Q: The target is the ArnR1-like winged helix-turn-helix domain-containing protein from a Thermoprotei archaeon.

Target sequence: MKKRSAYDIYADVLKVVKALGYASITKISYGAELPVDRAKKAVNVLLRAGLLEKRVKGGRVFYTVTGRGLEYLEIYFKLKEYLKNVEKSTSNQY

Starting binder: MSEREKEAERFAKLVERGLHLPLSLEELKRKVLKAFEIYGKEEVKSTFERFGRFVEVLKKLLEEEEEQ

A: Every structure and outcome here is a computed prediction, untested by experiment.

Q: What happens with L to I at position 61 and E to G at 65, in the binder's third helix?

A: The variant comes out behind the starting design in the prediction. I61 keeps leucine's contacts with target R48 and A49 and adds V45. Glycine, however, gives up glutamate's contacts with target K41, N44 and V45, including a hydrogen bond to N44. That may be the cost, though the substitutions are not separated.

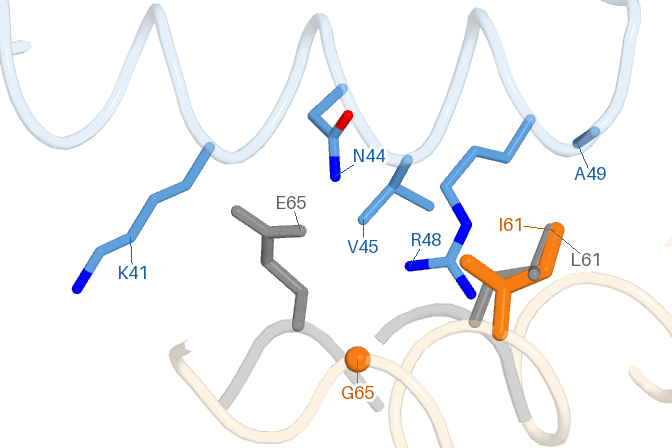
Binder substitutions L61I and E65G beside target K41, N44, V45, R48 and A49, with old side chains gray, new ones orange and target residues blue. These views use one predicted model apiece and draw its polar contacts as dashes; the discussion ignores those that don't recur across predictions.

Q: And I to T at position 38, in helix 2, with F to L at 51, in helix 3?

A: This pair underperforms badly in silico. Neither residue at 38 holds a steady target contact. F51 lies against target Y72, I75 and L79, while the smaller leucine misses Y72. A less well filled hydrophobic patch is a plausible cause, but threonine could also disturb the binder's fold.

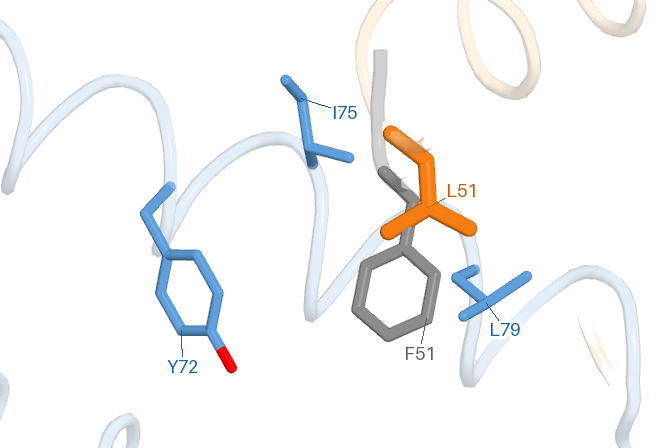
F51L with target Y72, I75 and L79.

Q: What about E to N at position 64, late in helix 3?

A: It comes out behind in the prediction. Neutral asparagine cannot keep glutamate's salt bridge with target R48. Binder E65 pairs with R48 instead, apparently without making up the loss.

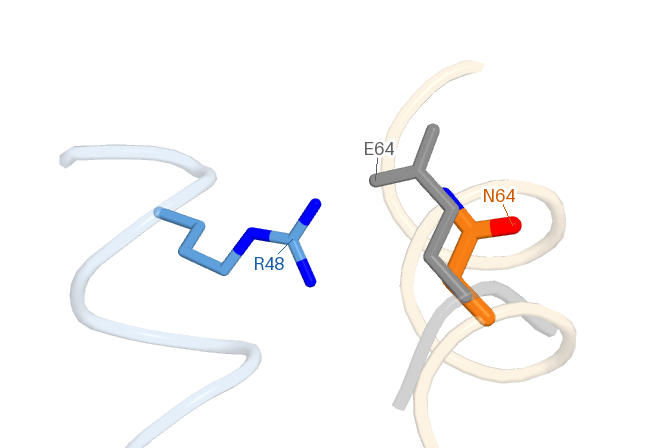
E64N next to target R48.

Q: How does H to S at position 20, in the loop after helix 1, fare?

A: It outperforms the starting design in silico and becomes the working design. Histidine rests against target K3 and hydrogen-bonds to D8 through its backbone. Serine keeps that bond and adds bonds to D8 and the backbone of target S5, suggesting that a small hydroxyl suits this polar spot.

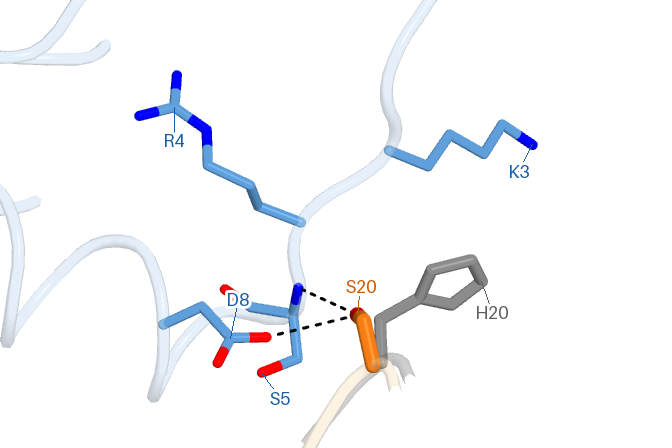
H20S among target K3, R4, S5 and D8.

Q: What of R to H at position 50 with L to I at 58, both in helix 3?

A: The prediction puts this variant behind the working design. Histidine still touches target E71 and I75 but loses arginine's salt bridge to E71. Isoleucine retains target Y7 and Y10 but loses L51 and Y72. Either could be responsible.

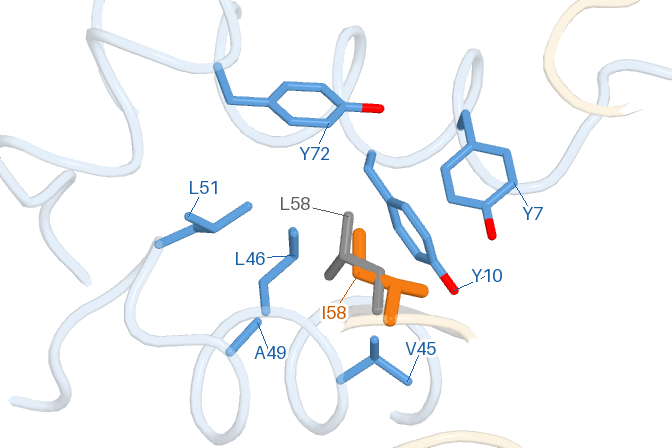
L58I with target Y7, Y10, L51 and Y72.

Q: And K to E at position 59, in the same helix?

A: It underperforms in silico. Both residues only graze target Y7, so local contacts do not explain this. Elsewhere, binder F54 loses touch with target R68.

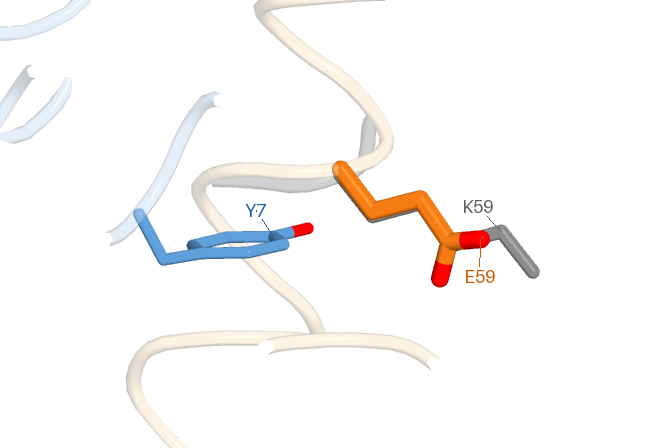
K59E near target Y7.

Q: What about K to R at that position?

A: The two come out level in the prediction, so lysine stays. Arginine also just brushes target Y7. Taken with the glutamate result, this hints that positive charge is useful here.

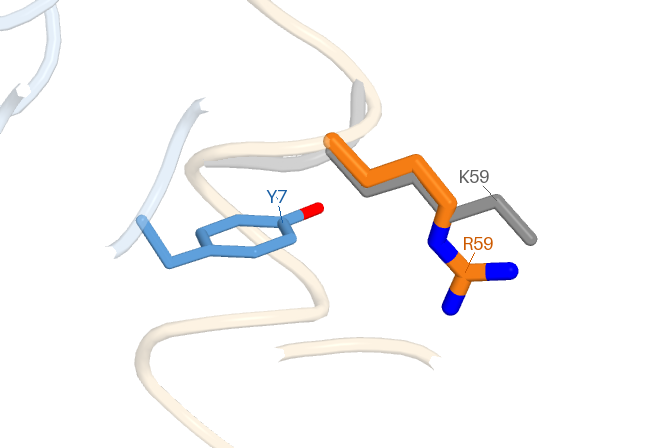
K59R near target Y7.

Q: How about K to V at position 31, in helix 2, with E to A at 64?

A: That variant falls far behind in the prediction. Valine keeps lysine's contact with target L83 and adds V86, but binder L28 loses L83. Alanine removes the salt bridge to target R48, echoing the asparagine variant, though the blame cannot be divided.

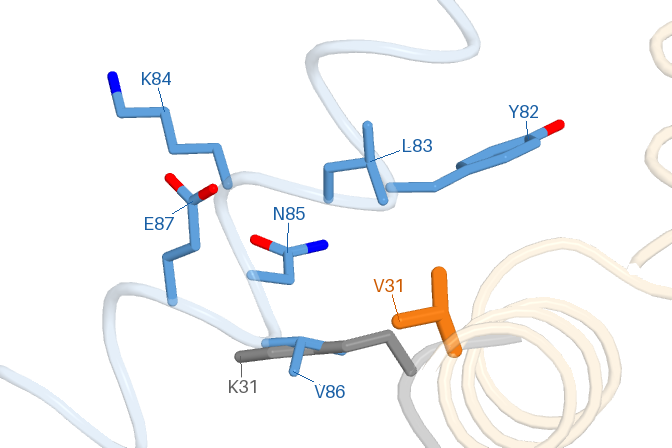
K31V beside target L83 and V86.

Q: What does R to V at position 50 do?

A: It performs about the same in silico and is not kept. Valine touches target I75 but loses E71. The salt bridge seems dispensable, perhaps because arginine also sits unfavorably close to target K78, another positive charge.

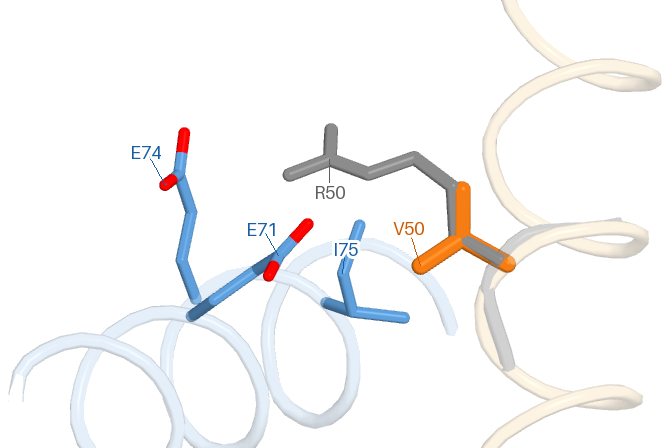
R50V with target E71, E74 and I75.

Q: And K to M at position 34, in helix 2, with R to K at 50?

A: The prediction shows a rough tie, and the working design stands. Position 34 has no lasting target contact either way. Lysine at 50, like valine, keeps only target I75, again suggesting that E71 is optional for this residue.

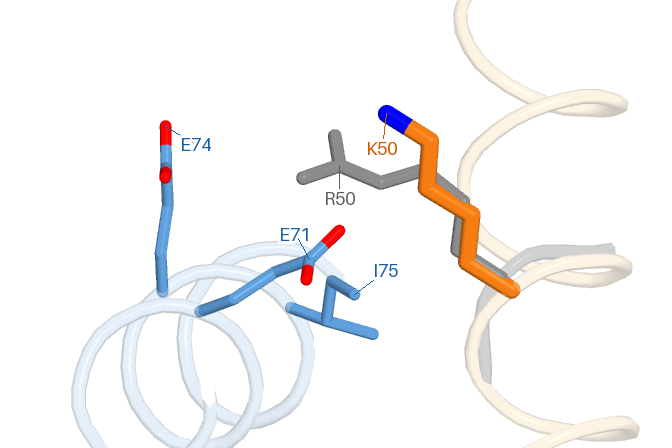
R50K with target E71, E74 and I75.

Q: What about L to S at position 19, in the loop after helix 1?

A: It underperforms by a wide margin in silico. Leucine sits against the ring of target Y76, whereas serine only skims target S5 and D8. Binder L28 also loses target L83. The loop probably needs leucine as a hydrophobic anchor.

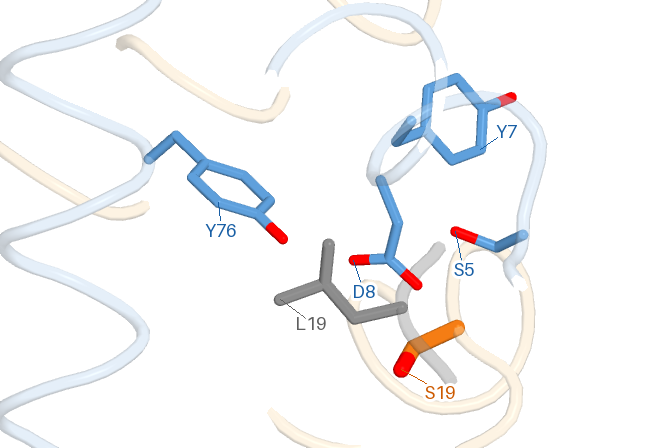
L19S among target S5, Y7, D8 and Y76.

Q: How does L to E at position 61 compare?

A: It comes out about even in the prediction, so leucine remains. Glutamate keeps target R48 and A49, adds V45, and forms a salt bridge and a backbone hydrogen bond with R48. Binder E64 loses its own bridge to R48, so the gain may amount to a trade.

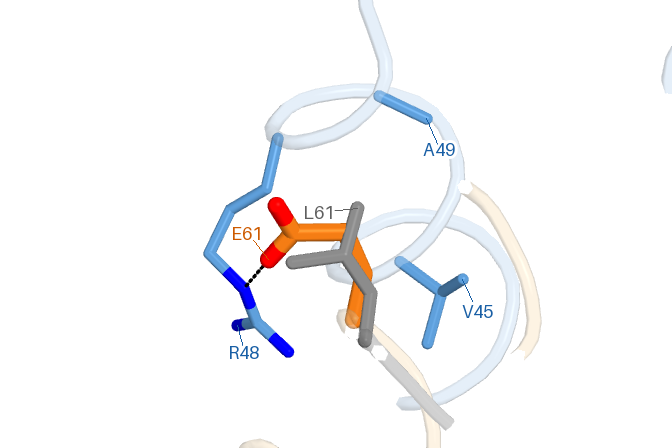
L61E against target V45, R48 and A49.

Q: What happens with G to S at position 18, in helix 1, and K to R at 31?

A: This variant comes out ahead in the prediction, and both substitutions join S20 in the working design. Serine preserves glycine's backbone hydrogen bond to target S5 and adds contact with Y7. Arginine stays against target L83 and also hydrogen-bonds to its backbone, at the end of a target helix. Binder T47 loses its hydrogen bond to target Y82. Either substitution, or both, could supply the improvement.

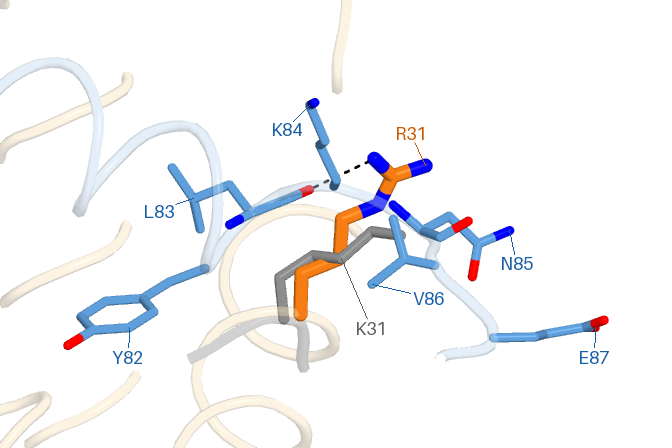
K31R beside target Y82, L83 and K84.

Q: And S to V at position 18 with K to V at 59?

A: In silico, it underperforms the new working design. V18 keeps serine's contacts with target S5 and Y7, and position 59 still hardly reaches Y7, so these contacts offer no explanation. Binder L58 does lose target L51, and the positive charge at 59 is gone.

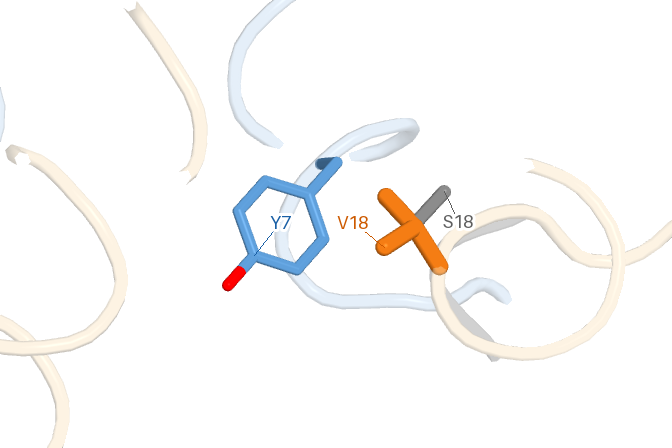
S18V next to target Y7.

Q: What about L to I at position 58 on its own?

A: It comes out behind in the prediction. Isoleucine again keeps target Y7 and Y10 while losing L51 and Y72. Branching nearer the backbone, it seems to fit this hydrophobic pocket less well, which could also account for the earlier result with H50.

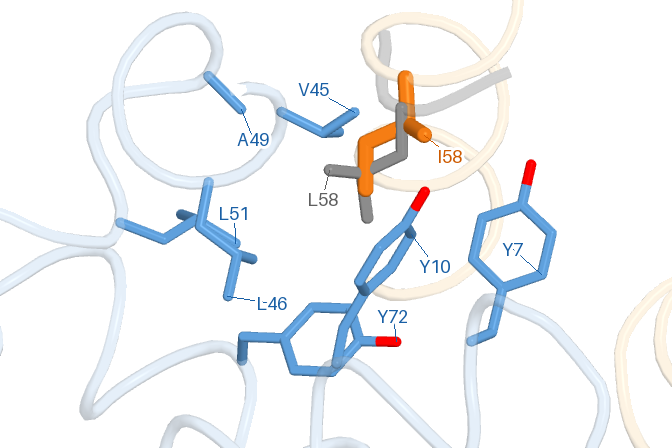
L58I with target Y7, Y10, L51 and Y72.

Q: And L to M at position 58 with L to P at 62, further along helix 3?

A: The pair underperforms in silico. Methionine keeps leucine's partners and adds target V45 and A49, while position 62 stays at the fringe of the interface. Proline may distort the helix, consistent with binder E64 losing target R48 and E65 losing V45. Methionine's own effect remains unknown.

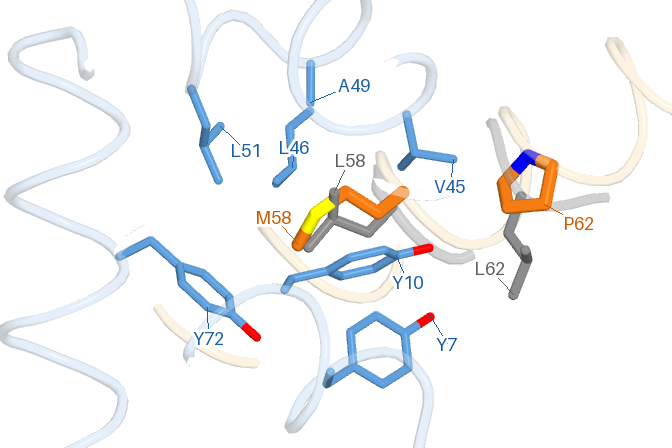
L58M and L62P near target Y7, Y10, V45, A49, L51 and Y72.

Q: Which design is best overall?

A: The working design with S18, S20 and R31, which comes out far ahead of the start in the prediction.

Final binder: MSEREKEAERFAKLVERSLSLPLSLEELKRRVLKAFEIYGKEEVKSTFERFGRFVEVLKKLLEEEEEQ

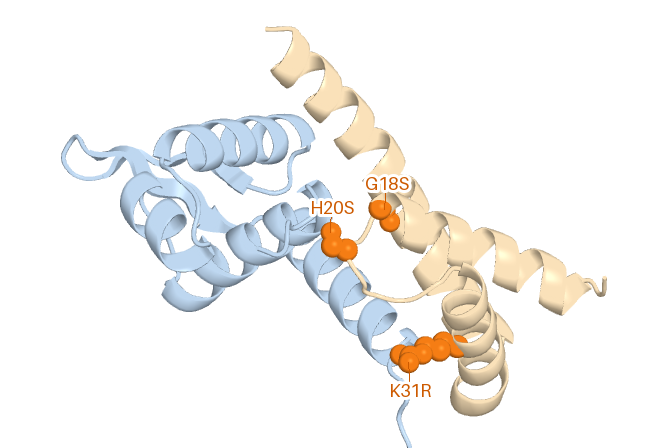
The final complex, with the target pale blue, the binder pale orange and the side chains that differ from the start as orange spheres.

Q: What does this target want from a binder?

A: The predictions favor a hydrophobic face on helix 3, with binder F51 and F54 against target Y72 and I75, and leucine at 58 among target Y7, Y10, L51 and Y72. In the loop, they favor leucine at 19 against target Y76 and a small hydrogen-bonding serine at 20 beside S5 and D8. Binder S18 and R31, favored as a pair, engage target Y7 and L83. An acidic partner for target R48, here E64, appears useful, as does lysine or arginine at 59. Positions 50 and 61 are more tolerant.

The predictions argue against serine at 19, isoleucine at 58, glutamate at 59 and a neutral residue at 64. Less certainly, since these come paired with other substitutions, they disfavor a smaller side chain at 51 and glycine or proline late in helix 3.